The target is a Nudix hydrolase domain-containing protein.

Target sequence: MYPRAKAFGIAIHHGRLLVQEYHTGDETYYRPLGGSIELGEKSAHTVIREFQEELHTEVEITNYLGCLENIFHLDGEIGHEIIQLYSLRLLDTSLYEMEKMNIQDEQTVSYAKWIPITAFIQKEKVLYPDGILNYIQKKKDEIL

Starting binder sequence: QTESELEDFADDILFELFIAKKRKISKKKRKKLAEKILEKLKKKLKPSSPLFKRAQRLLAKFLQ

The structures and binding effects described here are model predictions, not measurements, so experiments could tell a different story.

## Variant 1: A20 and K61

Problem: The starting design is the first running best. Its A20, on helix 1, packs against the target's T24, and its K61, on helix 3, lies against the target's D75. The variant is A20->L / K61->F, which puts larger nonpolar side chains at both positions. Does the added bulk help?

Solution: The variant is expected to be a weaker binder, so the starting design stays. The model gives no reliable placement for either new side chain. One likely factor is charge: phenylalanine cannot offer D75 the positive partner that lysine does. The two changes are not separated, however.

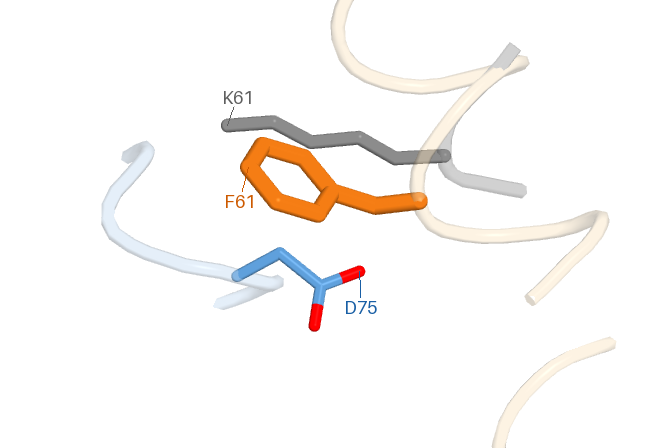
K61->F beside the target's D75, with the old side chain in gray, the new one in orange and the target residue in blue. Here and below, any dashes link polar atoms that lie close in one sampled model; the text follows the consensus of the predictions, so the two can differ.

## Variant 2: I19

Problem: I19, on helix 1 of the running best, packs against the target's T24, Y29 and Y128. The change I19->Q keeps a fairly long side chain but makes it polar. Can glutamine take over this spot?

Solution: I19->Q is expected to hurt, and it is dropped. Its new contacts cannot be read with confidence. A plausible reason is that a polar amide is a poorer match than a nonpolar side chain for a surface lined by two tyrosine rings.

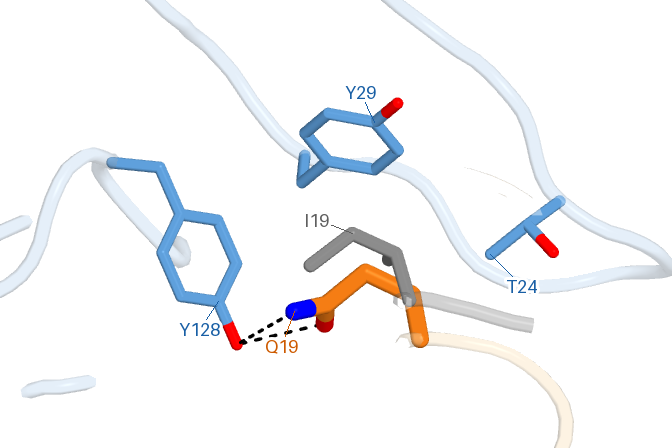
I19->Q near the target's T24, Y29 and Y128.

## Variant 3: I25 and K29

Problem: Two binder residues sit near an acidic loop of the target. I25, in the loop after helix 1, packs on the target's E27, while K29, at the start of helix 2, packs on the target's D26. The variant is I25->Y / K29->E. What happens when one residue becomes aromatic and the other switches charge?

Solution: This variant is expected to be a weaker binder than the running best, which is kept. Neither new side chain has a dependable modelled position. The glutamate probably contributes, since it brings negative charge towards D26, but the tyrosine could matter too.

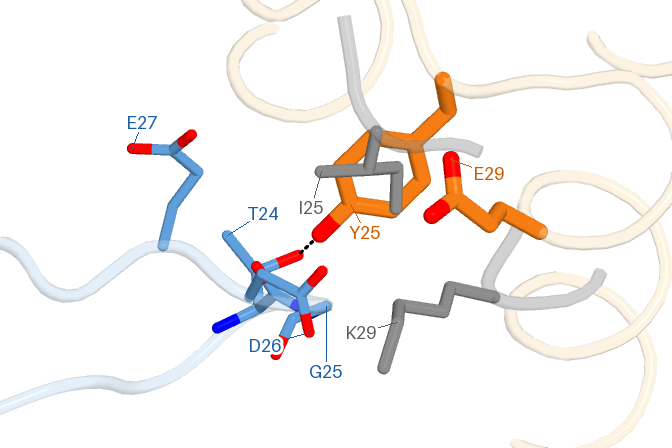
I25->Y / K29->E near the target's T24, G25, D26 and E27.

## Variant 4: K43

Problem: Far along helix 2, K43 of the running best makes a hydrogen bond to the target's Q107. K43->R swaps one positive, hydrogen-bonding side chain for another. Does the swap matter?

Solution: Hardly at all: the variant is predicted to bind about as well, and the running best is not replaced. R43 holds no steady contact with the target, so the original hydrogen bond probably contributes little.

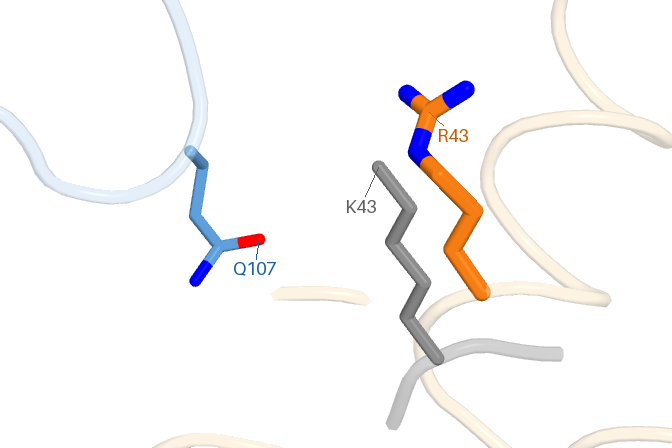
K43->R near the target's Q107.

## Variant 5: A20 and K29

Problem: A20 packs on the target's T24, and K29 packs on the target's D26. The variant A20->V / K29->G makes the first side chain bulkier and removes the second entirely. Is this a better way to meet the loop?

Solution: No, the prediction is for weaker binding, and the running best survives. The model does not settle on a trustworthy arrangement for either residue. Losing the positive charge near D26 may cost something, as may the bulk at position 20; this pair alone cannot say which.

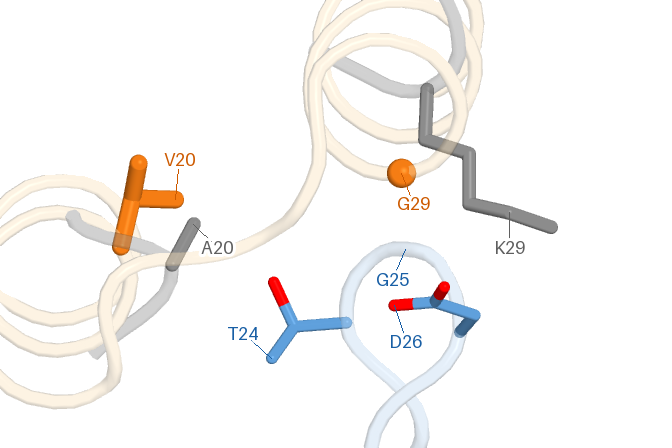
A20->V / K29->G near the target's T24, G25 and D26.

## Variant 6: K22 and R23

Problem: Near the end of helix 1, two neighbours in the running best each form a salt bridge: K22 with the target's D130, and R23 with the target's E27, which it also packs against. The variant is K22->Y / R23->E. Can the interface do without both positive charges?

Solution: It is expected to be a weaker binder and is not carried forward. The new contacts are too uncertain to describe. Charge offers a simple explanation: both salt bridges lose their positive half, and E23 would place a negative charge near E27.

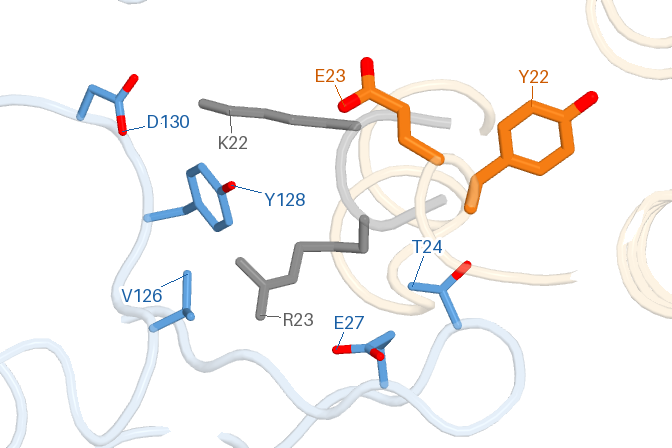
K22->Y / R23->E, laid onto the earlier design's pose, near the target's T24, E27, V126, Y128 and D130.

## Variant 7: F18 and K29

Problem: F18, on helix 1, packs on the target's F72, and K29 still packs on the target's D26. The variant is F18->Y / K29->G. One change adds a hydroxyl to an aromatic ring; the other strips away a charged side chain. Where does the balance fall?

Solution: The variant is expected to be a stronger binder and becomes the running best, carrying both Y18 and G29. Y18 still packs on F72, as an aromatic ring can, while G29 has no steady contact. Packing on T24 by the binder's I19 and A20 is lost, so the contacts do not explain the gain. Nor is it clear which change brings it.

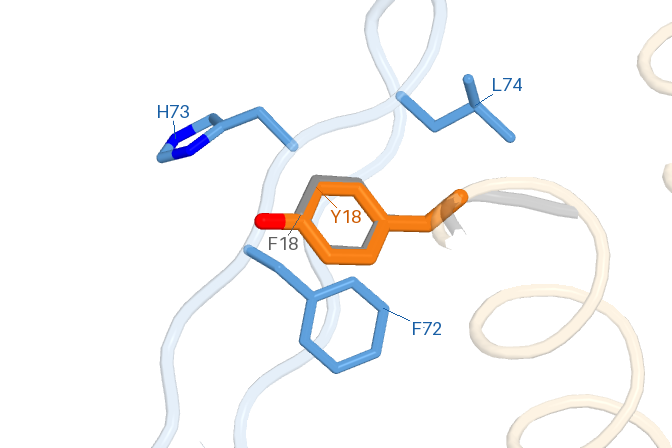
F18->Y near the target's F72, H73 and L74.

## Variant 8: L58 and K61

Problem: On helix 3 of the new running best, L58 packs on the target's E77 and K61 on the target's D75. The variant L58->G / K61->N removes one side chain and shortens the other, leaving it polar but uncharged. Will helix 3 keep its hold?

Solution: Binding is predicted to weaken, and the running best stays. G58 only grazes the target's L74 and E77. N61 does better, still packing on D75 and using its side chain to hydrogen-bond to that residue's backbone. The missing leucine side chain is therefore a reasonable suspect, though K61's lost charge may also count.

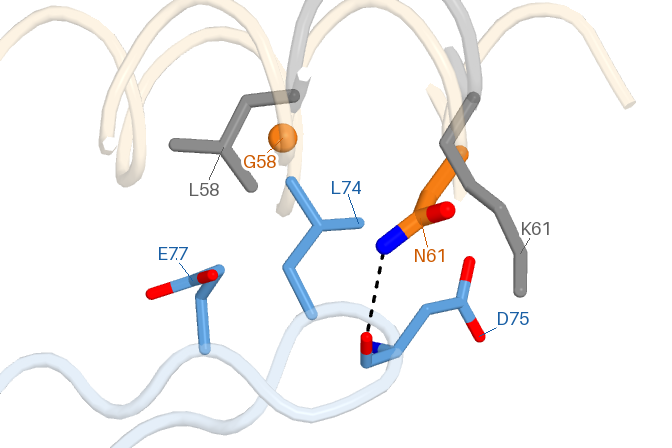
L58->G / K61->N near the target's L74, D75 and E77.

## Variant 9: R23

Problem: R23 of the running best packs on the target's E27 and forms a salt bridge with it. This time one change stands alone: R23->D. What does the target make of an acidic side chain here?

Solution: R23->D is expected to hurt, so R23 remains. The shorter D23 makes only marginal contact with the target's T24, E27 and Y128. The likely reason is charge: attraction to E27 is replaced by repulsion.

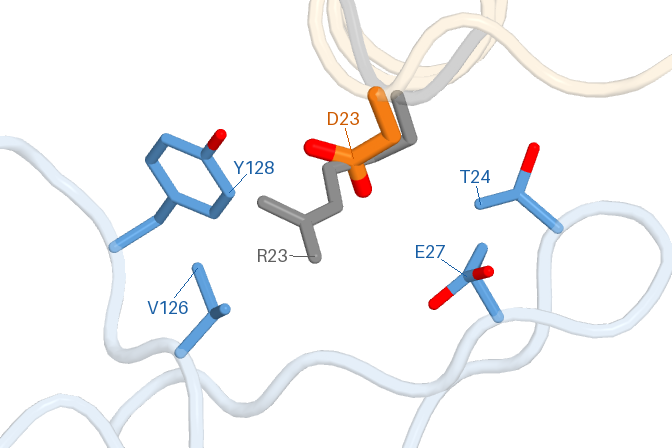
R23->D near the target's T24, E27, V126 and Y128.

## Variant 10: F15 and Y18

Problem: F15, on helix 1, packs on the target's R31, F72 and Y128, while Y18 packs on F72. The variant F15->Y / Y18->F moves the hydroxyl from one ring to the other. Does its location matter?

Solution: Apparently not much. The variant is predicted to bind about as well as the running best, which keeps F15 and Y18. Y15 gains a hydrogen bond to the target's N70 but no longer packs on Y128, and F18 still packs on F72. Both positions remain aromatic, which may be why so little changes.

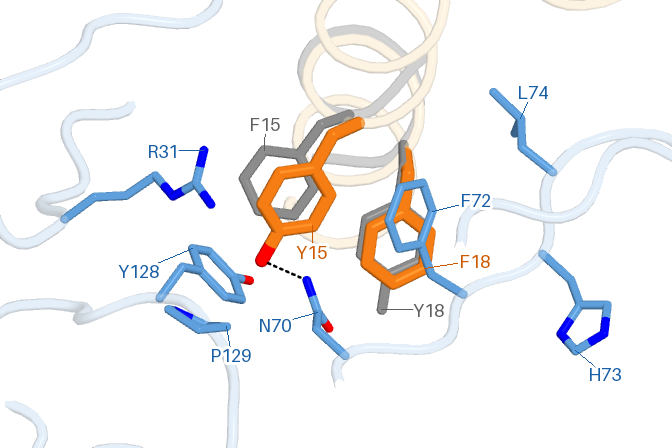
F15->Y / Y18->F near the target's R31, N70, F72, H73, L74, Y128 and P129.

## Variant 11: A20 and R23

Problem: In the running best, A20 makes only slight contact with the target's T24, while R23 keeps its salt bridge with E27. The variant is A20->E / R23->H. Could a longer acidic residue and a smaller ring do more here?

Solution: The variant is expected to be a far weaker binder, and the running best is untouched. The model offers no clear pose for either new side chain. A new negative charge close to the target's acidic D26 and E27, together with the loss of arginine's firm positive charge, would fit the large drop, but the shares are unknown.

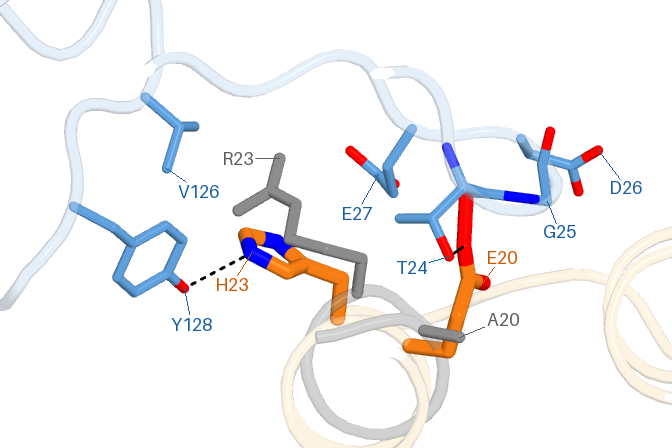
A20->E / R23->H near the target's T24, G25, D26, E27, V126 and Y128.

## Variant 12: K22

Problem: K22 of the running best packs on the target's Y128 and forms a salt bridge with D130. K22->R retains the positive charge on a different side chain. Is there anything to gain?

Solution: No clear difference is predicted, and K22 stays. R22 keeps the salt bridge with D130 but not the packing on Y128. The preserved charge is probably what keeps binding level.

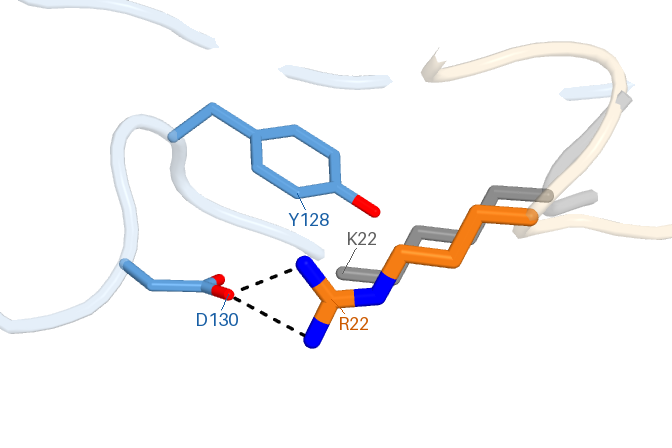
K22->R near the target's Y128 and D130.

## Variant 13: E7 and F15

Problem: E7, early in helix 1, scarcely meets the target's R4. F15 packs on the target's R31, F72 and Y128. The variant is E7->Y / F15->L, adding a ring at one position and removing one at the other. How does the trade come out?

Solution: About even, by prediction, so the running best stands. Y7 packs on the target's M1, and L15 keeps all three of F15's partners. Elsewhere, the binder's D12 loses its salt bridge with the target's K6. Leucine is also nonpolar, which likely lets it fill F15's place.

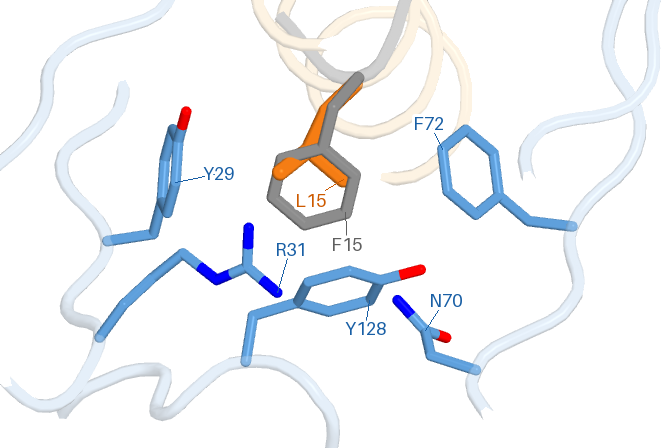
F15->L near the target's Y29, R31, N70, F72 and Y128.

## Variant 14: D8 and A20

Problem: D8, on helix 1 of the running best, forms a salt bridge with the target's R4 and a hydrogen bond to S36. A20 lightly touches T24. The variant D8->G / A20->L gives up a charged side chain and enlarges a small one. Is that a fair exchange?

Solution: The variant is expected to be a weaker binder, and neither change is kept. L20 does pack on T24, but G8 hardly reaches R4. Glycine has no side chain with which to replace the salt bridge, the likeliest loss, although L20 may share the blame.

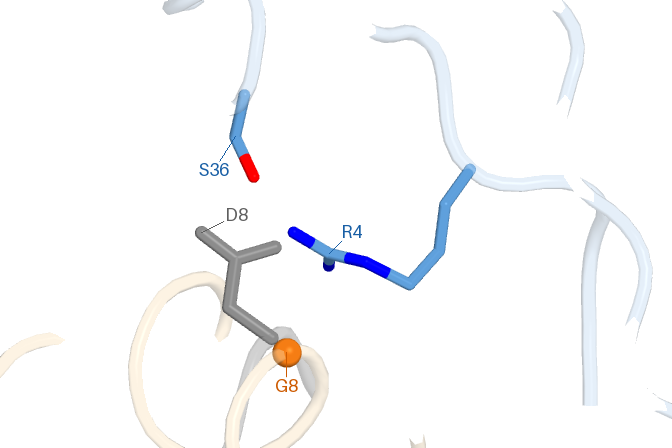
D8->G near the target's R4 and S36.

## Variant 15: D11 and R54

Problem: D11, on helix 1, forms salt bridges with the target's R4 and K6 but also sits near the like-charged E81. R54, on helix 3, forms a salt bridge with the target's E77. The variant is D11->H / R54->K. Is D11 worth its two salt bridges?

Solution: The variant is expected to be a stronger binder and becomes the running best, with H11 and K54. H11 packs on the target's R4, F72, G79 and E81, and its side chain hydrogen-bonds to the backbone of H80. K54 keeps the salt bridge with E77. Relief from the repulsion near E81 may help, though the two changes are untested apart.

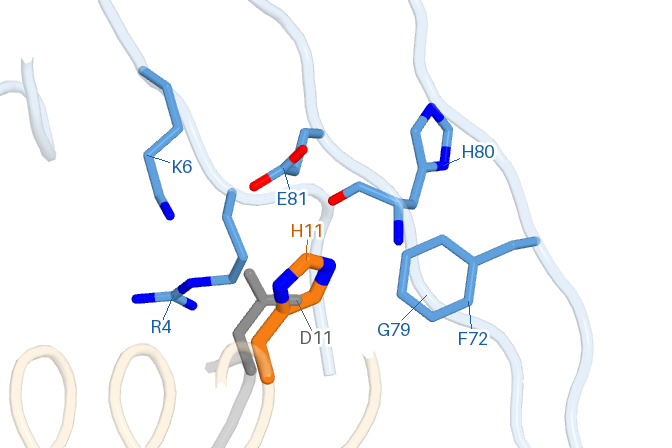
D11->H near the target's R4, K6, F72, G79, H80 and E81.

## Variant 16: K32

Problem: K32, on helix 2 of the running best, has no steady contact with the target. K32->R keeps its positive charge. Can such a change register?

Solution: Binding is predicted to be essentially unchanged, and K32 stays. R32 finds no steady contact either, so a flat result is what one would expect.

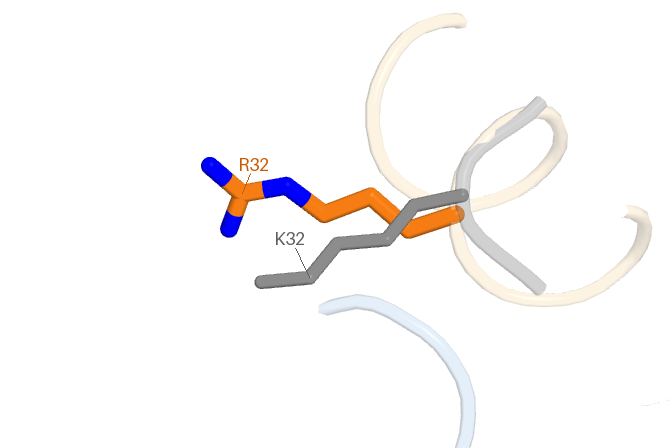
K32->R, with no target residue close enough to be drawn.

## Variant 17: R23 and I25

Problem: R23 still has its salt bridge with the target's E27, and I25 packs on T24 and E27. The variant R23->L / I25->T makes the first residue nonpolar and the second polar. Can the binder afford to lose the charge?

Solution: It seems so: the variant is expected to be a stronger binder, and L23 and T25 join the running best. L23 packs on the target's E27, Y29 and V126. T25 packs on the target's G25, and its side chain hydrogen-bonds to the backbone of T24. Nonpolar contact with Y29 and V126 may repay the lost salt bridge, but T25 could be contributing as well.

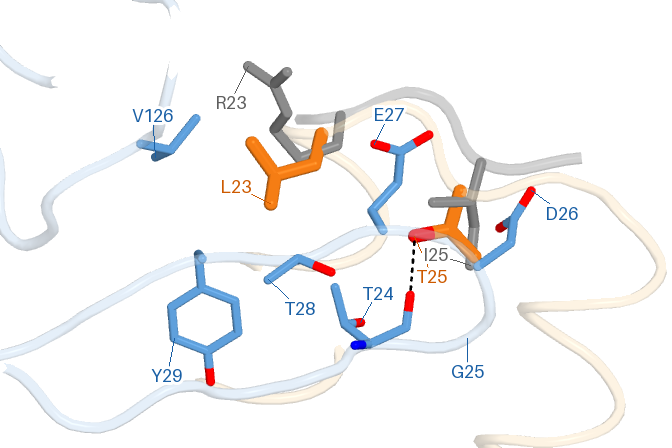
R23->L / I25->T near the target's T24, G25, D26, E27, T28, Y29 and V126.

## Variant 18: I19

Problem: I19 of the running best packs on the target's Y29 and Y128. I19->A leaves a nonpolar side chain, but a much smaller one. Does trimming it weaken the grip?

Solution: On the contrary, I19->A is expected to help, and A19 enters the running best. A19 still packs on Y29 but loses Y128, while the neighbouring A20 now packs on T24. Staying nonpolar may explain why alanine is tolerated where glutamine was not; the contacts do not account for the improvement itself.

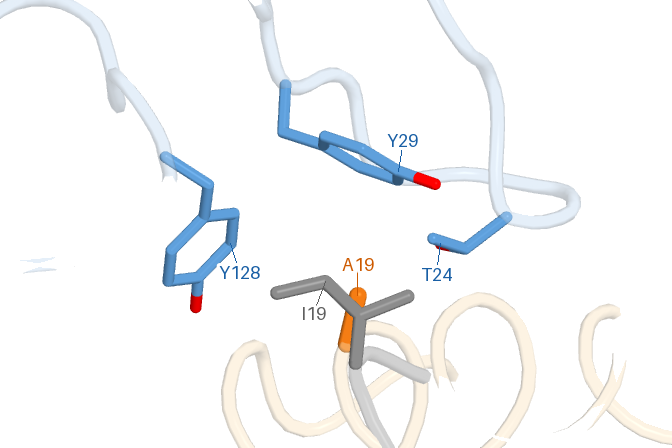
I19->A near the target's T24, Y29 and Y128.

## Variant 19: K22

Problem: K22 again packs on the target's Y128 and forms a salt bridge with D130. K22->R now meets a running best with different neighbours, A19 and L23. Does the new setting alter the answer?

Solution: The variant is predicted to bind about equally well, so K22 stays. R22 keeps both the packing and the salt bridge, which fits a swap that conserves charge.

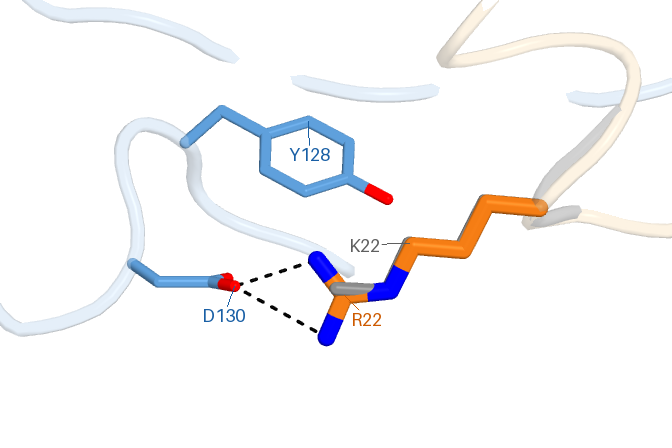
K22->R near the target's Y128 and D130.

## What this target wants from a binder

The overall best is the running best after I19->A. It carries D11->H, F18->Y, I19->A, R23->L, I25->T, K29->G and R54->K, and is predicted to be a far stronger binder than the starting design.

Final binder sequence: QTESELEDFAHDILFELYAAKKLKTSKKGRKKLAEKILEKLKKKLKPSSPLFKKAQRLLAKFLQ

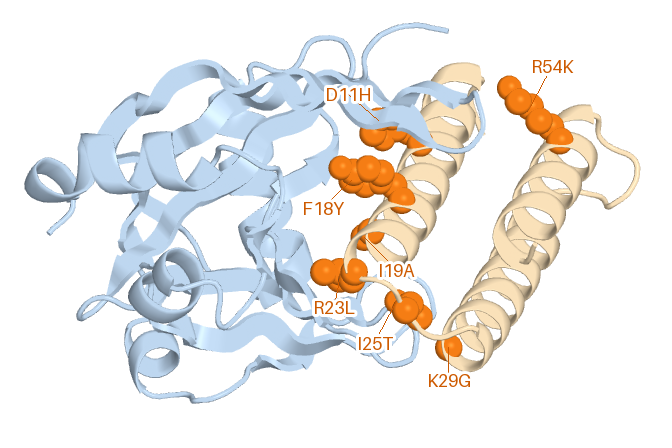
The whole final complex, with the target in pale blue, the binder in pale orange and the changed side chains as orange spheres.

Helix 1 carries most of the modelled interface. At its start, the predictions favor an acidic residue at position 8 to meet the target's R4, and histidine at 11 beside F72 and H80. Further along, 15 and 18 suit nonpolar or aromatic side chains against F72; tyrosine, phenylalanine and, at 15, leucine all appear workable. Position 19 favors small and nonpolar over polar.

Near the target's D26 and E27, avoid acidic side chains. Position 23 works with arginine, but leucine, which reaches Y29 and V126, came with a predicted gain. Keep alanine at 20: every larger replacement came with weaker predicted binding, though always alongside another change. Position 22 should stay positive for D130, with lysine and arginine equally good. Threonine at 25 and glycine at 29 look favorable, but neither was tested alone.

On helix 3, a positive residue at 54 suits E77, and the predictions lean towards keeping L58 and K61. Swaps between lysine and arginine at 32 or 43 are expected to change little.